# An antibody Fv against a heavy-metal-associated domain

The target was a heavy-metal-associated domain-containing protein from Micrococcales: MATTNFLVSGMHCGGCANTVRQRVEQVPGVRGLTVDPSTGMLAVDGDEDLDGAAVLAAVEQAGYEAVRA

The starting Fv, numbered sequentially along each chain, was: VH: QVQLVQSGSELKKPGASVKVSCKASEYTLDNAMINWVKQAPGQGFEWMGWIHFEAGDLTYAQGFTGRFVFSLDTSVSTAYLQISSLKAEDTATYYCANVRNGALSYWGQGTTVTVSS VL: DVVMTQTPPSLPVNPGEPASISCRSSQSLEQSDYEIKLHWYLQKPGQSPQLLIYKVSNRFSGVPDRFSGSGSGTDFTLKISWVEAEDVGVYFCSQRRDMRWTFGGGTKLEIK

Predicted starting complex, target first:
Amino acid sequence: MATTNFLVSGMHCGGCANTVRQRVEQVPGVRGLTVDPSTGMLAVDGDEDLDGAAVLAAVEQAGYEAVRA
Amino acid sequence: QVQLVQSGSELKKPGASVKVSCKASEYTLDNAMINWVKQAPGQGFEWMGWIHFEAGDLTYAQGFTGRFVFSLDTSVSTAYLQISSLKAEDTATYYCANVRNGALSYWGQGTTVTVSS
Amino acid sequence: DVVMTQTPPSLPVNPGEPASISCRSSQSLEQSDYEIKLHWYLQKPGQSPQLLIYKVSNRFSGVPDRFSGSGSGTDFTLKISWVEAEDVGVYFCSQRRDMRWTFGGGTKLEIK
């Protein structure tokens, strides 16, 4: 179990955070997450084999841009 | 196939308003975000901003924060661009576009707005 | 703002000859270590733009393999290994950074 942090661009509101959360929580290996739209921080708790590239792809499918922090 | 269908071209006088529609097929949107892009006659492209169907959020590019309004009608999967107080410099073709693979992969056919006295 | 500078502005070519179009950004597009969001489009006469190459070098579906993209940092190139009559139009590069898009000024490719 490890926490991986991402910085998400483009979020302005709770609706944005909900959209990002909904996409990222479907990624295999994600166990929990915190999304803060005011800072852009996405903290993902997941299995050790969690694919960080899959998290980035999920954020992009939500319409936003992310990088590992 | 396709994806984004825009309303027809319009001829307007200075000072009038125009509302361009962009109907999206639900089956073709990857991320539910619509970008608006302006192409003045014989020119390249200016990004105007985006609006997000799911989140209801939007952003305007600098230079498009005044007379330009994006809106949605999610019941018919349609995005709108409204331009008020039309000026001659607003004469352009306006495109809506959707992102896939990080690129503007799907474009509407364009709506030409002509503003003339 | 990231400024995209495209050269040449006009490119007359004979059919069957190679073509090369350059796109340069005012700052490096490599801020993200995952993929550079530099893309190429073709706008044929009277049509909306169509995507050719995304993320520097990936051909979009249906794009012939005579189109290729390359580059890094601030310098990017679209190559056509041999030009055909159907390739006529205006080519644009674009980038996305911080959820904002900017475009090159375009390169008009004409058959000589």

All structures and effects described here are model predictions, and none has been tested by experiment.

## The heavy-chain loops and the target helices

The first mutant carried heavy N31D/E54D. In the starting design, the initial baseline, heavy N31 rested against target G63 and heavy E54 formed a salt bridge with target R23. Predicted binding was reduced. Heavy D31 only grazed target R23, Q61 and A62, while heavy D54 hydrogen-bonded to target T19 in place of the salt bridge. Light R96 gained a hydrogen bond to the target G63 backbone. Aspartate is one methylene shorter than glutamate and may have fallen short of the arginine, although either mutation could have caused the decline.

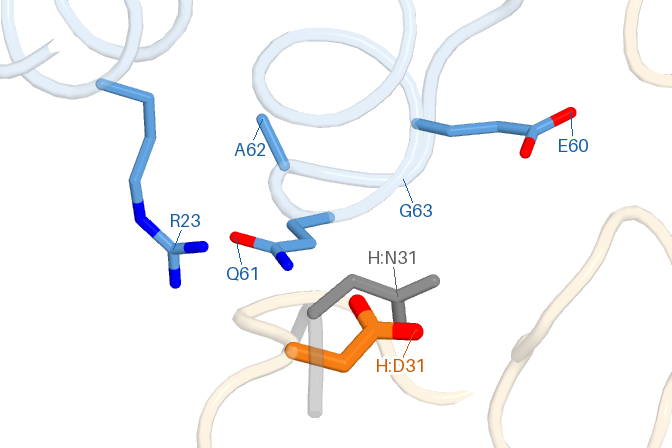
Heavy N31D near target R23 and E60 to G63, with the old side chain in gray, the new one in orange and target residues in blue. Throughout, dashed lines are the polar contacts of just the one model drawn; the text follows the consensus of the predictions, so the two can differ.

Heavy A32P replaced a CDR-H1 alanine that had no persistent contact with the target. The mutation was predicted to be advantageous and entered the baseline. The proline lay against target A62, while heavy N31 left target G63 and now hydrogen-bonded to the target E60 backbone. Proline offers a nonpolar ring and restricts its own backbone, so it plausibly both supplied a contact and steadied the loop.

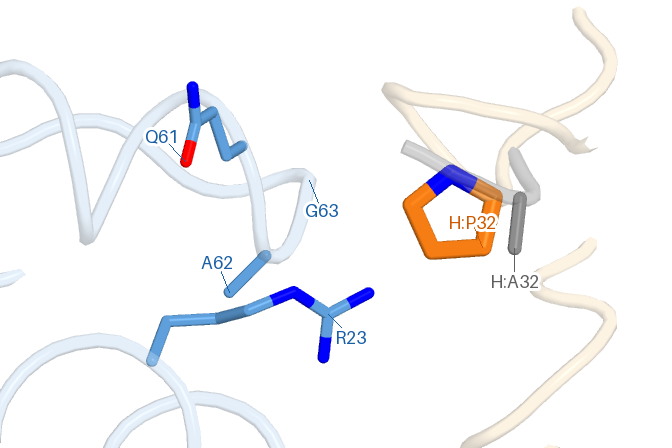
Heavy A32P with target R23, Q61, A62 and G63.

## The charged surface around target R23 and E60

Heavy P32A/E54L was combined with light Y34R. The proline had touched target A62, the glutamate had paired with target R23, and the tyrosine had only brushed target E60 and A66. This mutant was expected to be a weaker binder. Light R34 hydrogen-bonded to the target A66 backbone and leaned on target V67, but heavy A32 made no lasting contact and heavy L54 scarcely reached target T19.

Elsewhere, heavy D30 took over the bridge to target R23 and heavy A55 met target G15. Light R96 lost a salt bridge to target E60, and the similarly charged light E35 came close to that glutamate. The new contacts apparently did not offset the lost ones and the possible repulsion.

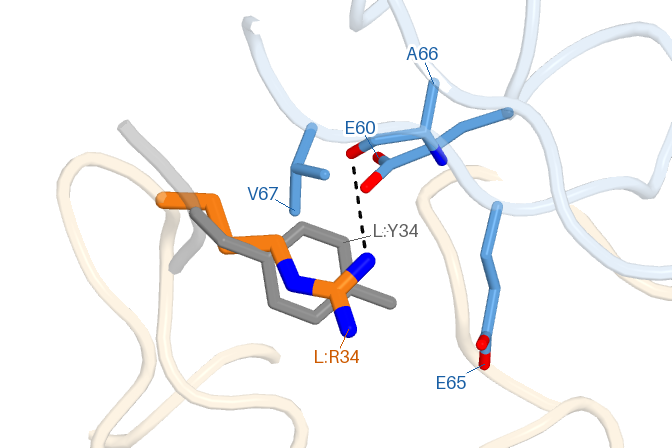
Light Y34R with target E60, E65, A66 and V67.

## The heavy chain over the target loops

Heavy N31H/D57Y altered the asparagine bonded to the target E60 backbone and an aspartate that hydrogen-bonded to target H12 while nestling against H12, C13 and C16. The pair was predicted to be severely damaging. No reliable binding orientation emerged, so new contacts could not be assigned. Both replacements are bulky rings, and either may have been too large for a site held by a small polar group.

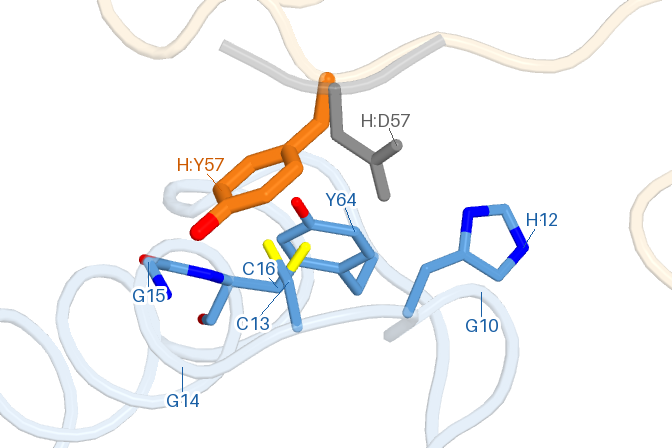
Heavy D57Y overlaid on the baseline pose, with target G10, H12 to C16 and Y64.

In heavy M33Y/E54D, the residues replaced were the methionine lying on target G63 and the glutamate paired with target R23. Predicted binding was greatly reduced, and the Fv could not be placed on the target with confidence. Heavy E54D had been part of a milder decline earlier, which cast suspicion on the tyrosine without isolating it. A rigid ring may fit poorly where flexible methionine lay close to the backbone at a glycine.

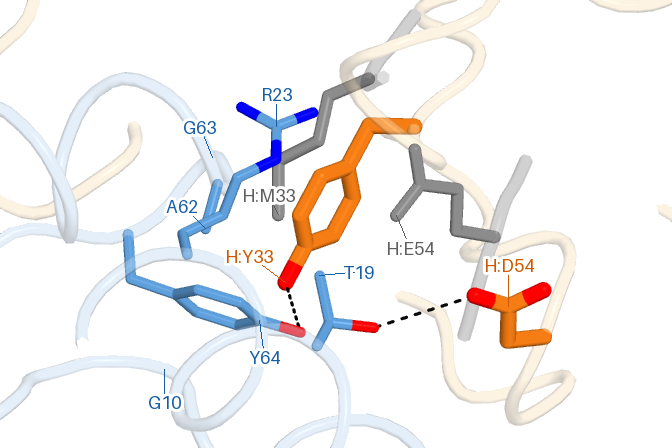
Heavy M33Y/E54D with target T19, R23, A62, G63 and Y64.

## The light chain along the target strand

Heavy M33T was joined by light R96S/D98Q. Heavy M33 had covered target G63, and light R96 had formed salt bridges with target E60 and E65. Light D98 had made a backbone hydrogen bond to target E65, despite sharing its charge. The combination was predicted to be damaging.

The threonine and glutamine preserved the G63 contact and the backbone bond, respectively, but light S96 barely reached target E65, and light M99 slipped off target S9. Heavy P32, heavy W50 and light K37 gained contacts with target G63, G10 and E65, in that order. Loss of the arginine's charge pairing seemed the likeliest cause.

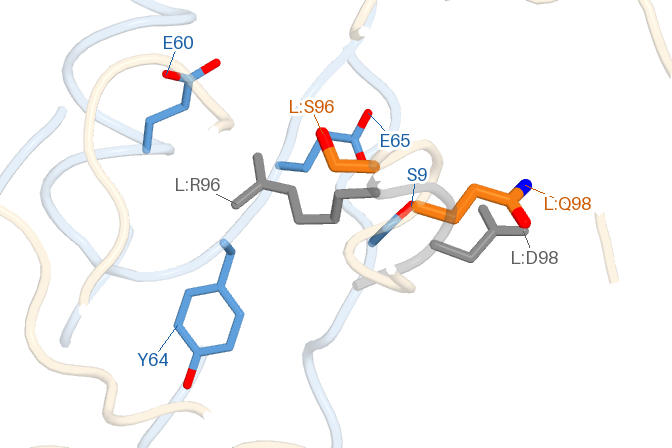
Light R96S/D98Q with target S9, E60, Y64 and E65.

Light R96D, made alone, reversed the charge of the residue bridging target E60 and E65. The result was expected to be a much weaker binder. The aspartate sat near the like charge of target E65, and light M99 again lost target S9. Together with the serine mutant, this suggested that the acidic patch favored a positive partner, with a neutral residue forfeiting attraction and an acidic one adding repulsion.

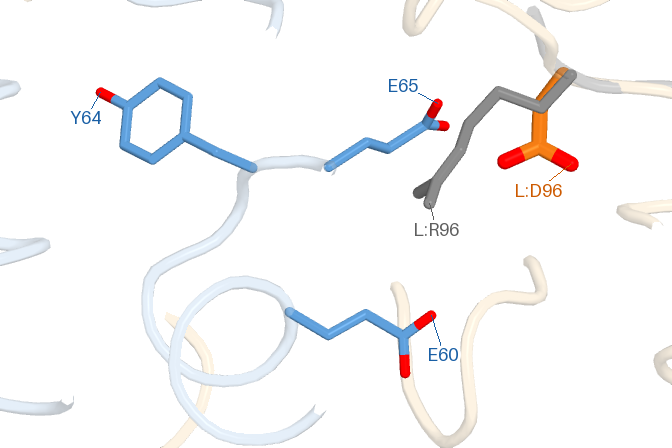
Light R96D with target E60, Y64 and E65.

Light Q31F changed a CDR-L1 glutamine that had only skimmed target V67. It was predicted to be tolerated, with binding essentially unchanged, and was not carried forward. The phenylalanine settled against target V67, and heavy A55 gained a contact with target G15. An aromatic ring is a reasonable partner for valine, but the added contacts brought no evident benefit.

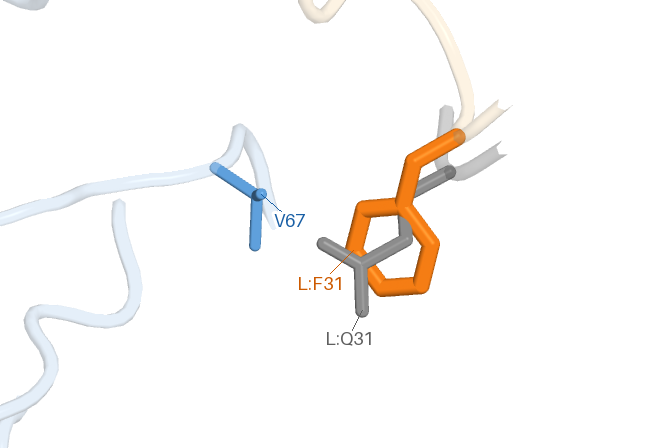
Light Q31F beside target V67.

## CDR-H1, CDR-H2 and their neighbors

Heavy D30E/N31R/A55T changed an aspartate at the fringe of target R23 and Q61, the asparagine bonded to the target E60 backbone, and an alanine resting on target C16. Predicted binding was reduced. Heavy E30 remained marginal, and heavy R31 kept the backbone bond while lying along target E60 and Q61. Heavy T55 made only glancing contact with target G15, C16, T19 and Y64. Its hydroxyl may have suited that spot poorly, but the contacts did not single out a cause.

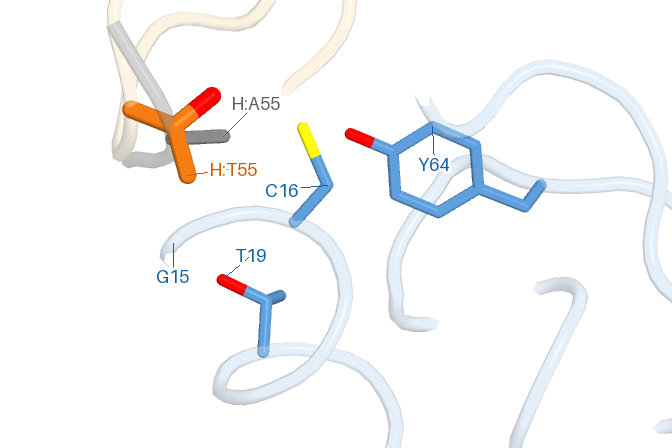
Heavy A55T with target G15, C16, T19 and Y64.

Heavy P32G removed the ring that sat against target A62. This single mutation was predicted to be damaging. Glycine made no sustained contact, heavy D30 gained a backbone hydrogen bond to target R23, and light K55 replaced light R96 in the salt bridge to target E60. Since both alanine and glycine had fared worse than proline, the position appeared to reward the ring's contact, its rigidity, or both.

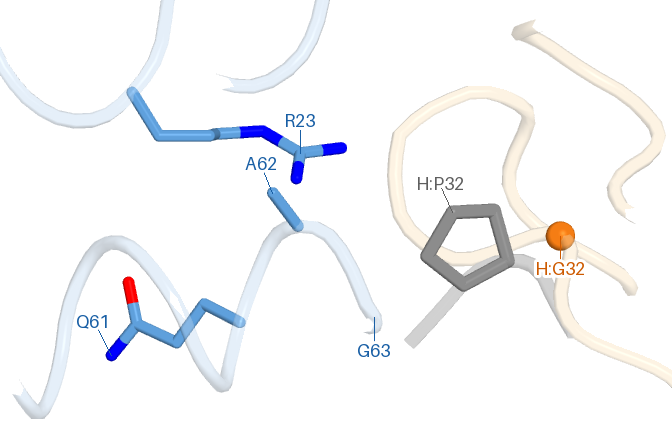
Heavy P32G with target R23, Q61, A62 and G63.

Heavy E54D was next paired with light S32F. The glutamate had bridged to target R23, whereas the serine had lain at the edge of target V67 and R68. A weaker binder was expected from this pair. Heavy D54 only grazed target T19 and light F32 found no stable partner, although heavy W50 gained a contact with target G10. The loss of the salt bridge again suggested that glutamate's length mattered, though heavy E54D was never tested alone.

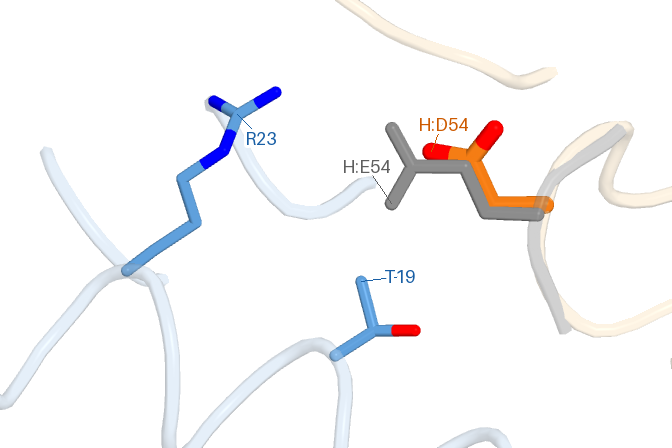
Heavy E54D with target T19 and R23.

Heavy N31L/W50L replaced the asparagine bonded to the target E60 backbone and the tryptophan that lay against target H12. Predicted binding fell sharply. Neither leucine kept a steady hold on the target. Target E60 instead made a backbone hydrogen bond with heavy G102 and exchanged light R96 for light K55 as its salt-bridge partner. Leucine has neither asparagine's polar amide nor tryptophan's broad face, and either loss could have mattered.

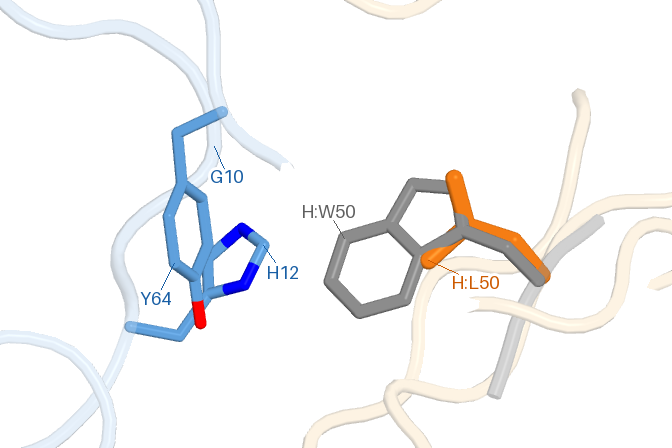
Heavy W50L with target G10, H12 and Y64.

Heavy D57L was combined with light K37Y/R97K. Heavy D57 had hydrogen-bonded to target H12 and touched C13 and C16, light K37 had paired with target E60, and light R97 had hardly met target E65. The mutant was expected to be a far weaker binder. Its position on the target was too uncertain for contacts to be read. Removing polar interactions from both chains at once may have been responsible, but their shares could not be separated.

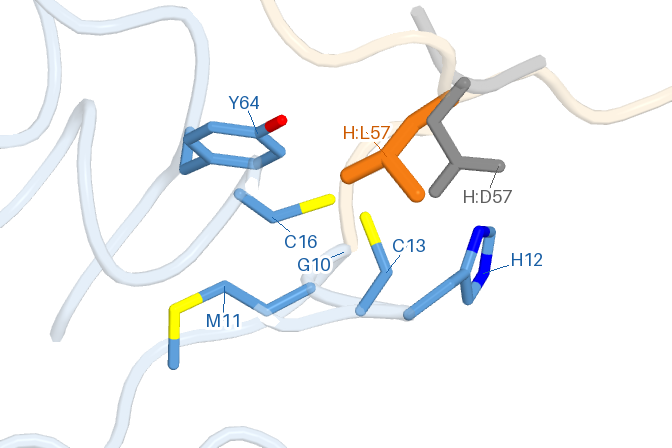
Heavy D57L overlaid on the baseline pose, with target G10 to C13, C16 and Y64.

Heavy H52N/A55V altered a histidine that touched target Y64 and hydrogen-bonded to both it and the target A62 backbone, along with the alanine on target C16. Predicted binding was improved, and both mutations joined the baseline. Heavy N52 retained just the hydrogen bond to target Y64, while heavy V55 covered target G15 as well as C16. Heavy P32 extended to target G63, and heavy W50 to target G10. A smaller residue at heavy 52 and a larger nonpolar one at heavy 55 may together have seated the loop more closely.

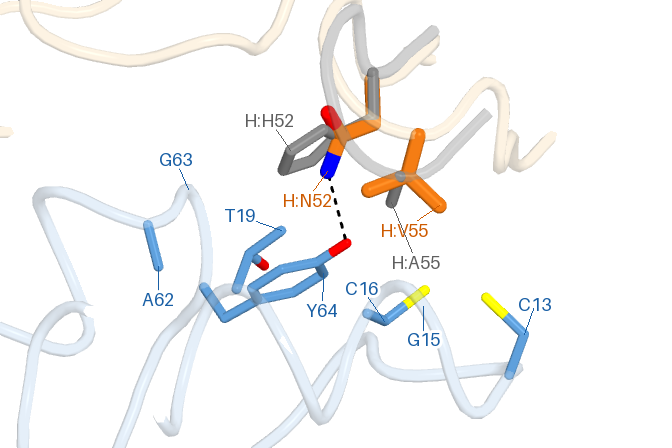
Heavy H52N/A55V with target G15, C16, A62 and Y64.

## The CDR3 loops

Heavy R100N/G102S was introduced with light D98N. Heavy R100 had no regular target contact, heavy G102 lay at the margin of target E60, and light D98 made its backbone bond to target E65 with the like charges close together. The set was predicted to be advantageous and was added to the baseline.

The heavy-chain contacts were essentially as before, and light N98 kept the backbone bond without the negative charge. Relief of repulsion was a plausible explanation, but it was not isolated. The similarly neutralizing light D98Q had appeared in a mutant that fared worse, albeit one that also lacked light R96.

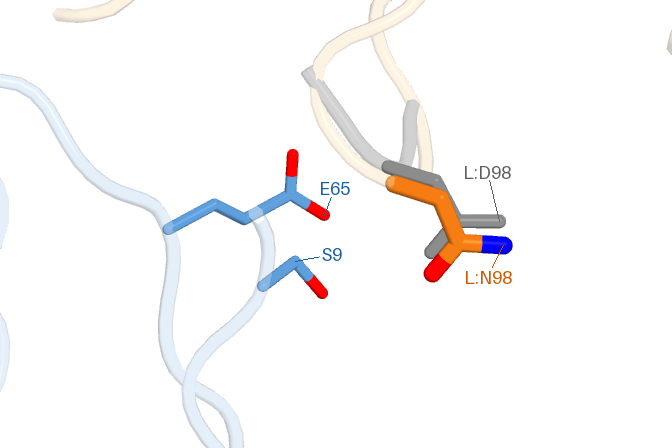
Light D98N with target S9 and E65.

## The CDR-H2 tip

Heavy V55A reverted the valine, which in this baseline rested on target G15. The reversion was predicted to be strongly damaging. Alanine touched target C16 instead of G15. Glycine leaves the helix backbone exposed, and valine's branched, nonpolar side chain probably covered it in a way that neither the smaller alanine nor the more polar threonine did. This established the predicted value of valine in this background, but left the separate effect of heavy H52N unknown.

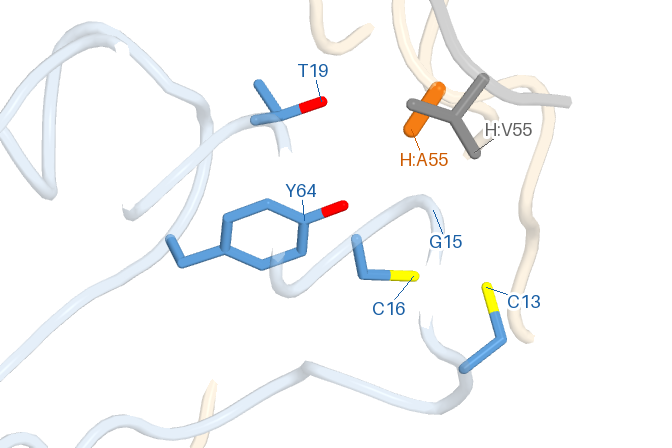
Heavy V55A with target C13, G15, C16, T19 and Y64.

## The interface as a whole

The best design carried heavy A32P/H52N/A55V/R100N/G102S and light D98N. It was expected to be a much stronger binder than the starting Fv, and its interface was modelled with confidence.

Its sequence was: VH: QVQLVQSGSELKKPGASVKVSCKASEYTLDNPMINWVKQAPGQGFEWMGWINFEVGDLTYAQGFTGRFVFSLDTSVSTAYLQISSLKAEDTATYYCANVNNSALSYWGQGTTVTVSS VL: DVVMTQTPPSLPVNPGEPASISCRSSQSLEQSDYEIKLHWYLQKPGQSPQLLIYKVSNRFSGVPDRFSGSGSGTDFTLKISWVEAEDVGVYFCSQRRNMRWTFGGGTKLEIK

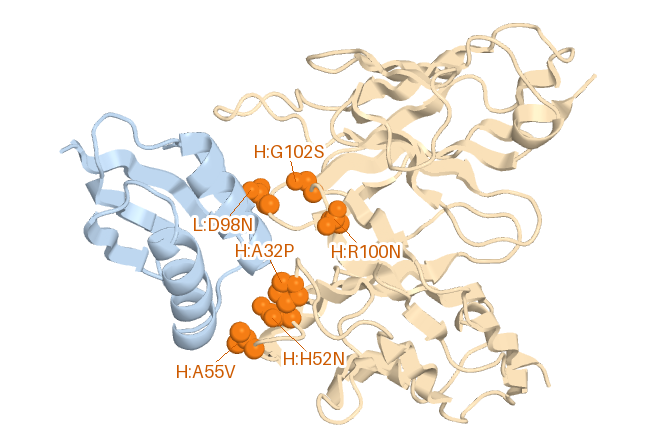
The final complex, with the target in pale blue, the Fv in pale orange and side chains that differ from the start as orange spheres.

The predictions favored compact nonpolar side chains against the target's small residues, with proline at heavy 32 on target A62 and G63 and valine at heavy 55 on target G15. They also favored a long, positive side chain at light 96, between target E60 and E65. Single mutations supported each of these preferences.

Support for the rest came from combined mutations or the modelled contacts. Heavy E54 reached target R23, heavy W50 covered target G10 and H12, and heavy M33 lay across target G63 and Y64. Small polar residues supplied hydrogen bonds, from heavy N31 to the target E60 backbone, heavy N52 to target Y64 and heavy D57 to target H12. Neutral light N98 and light M99 made backbone bonds to target E65, with the methionine also lying against target S9 and Y64.

The predictions argued most clearly against an acid at light 96 and smaller residues at heavy 32 or 55. More tentatively, they disfavored shortening heavy E54 or W50, giving up heavy D57, and placing bulky rings at heavy 31 or 33. Added aromatic bulk in CDR-L1 brought no predicted gain.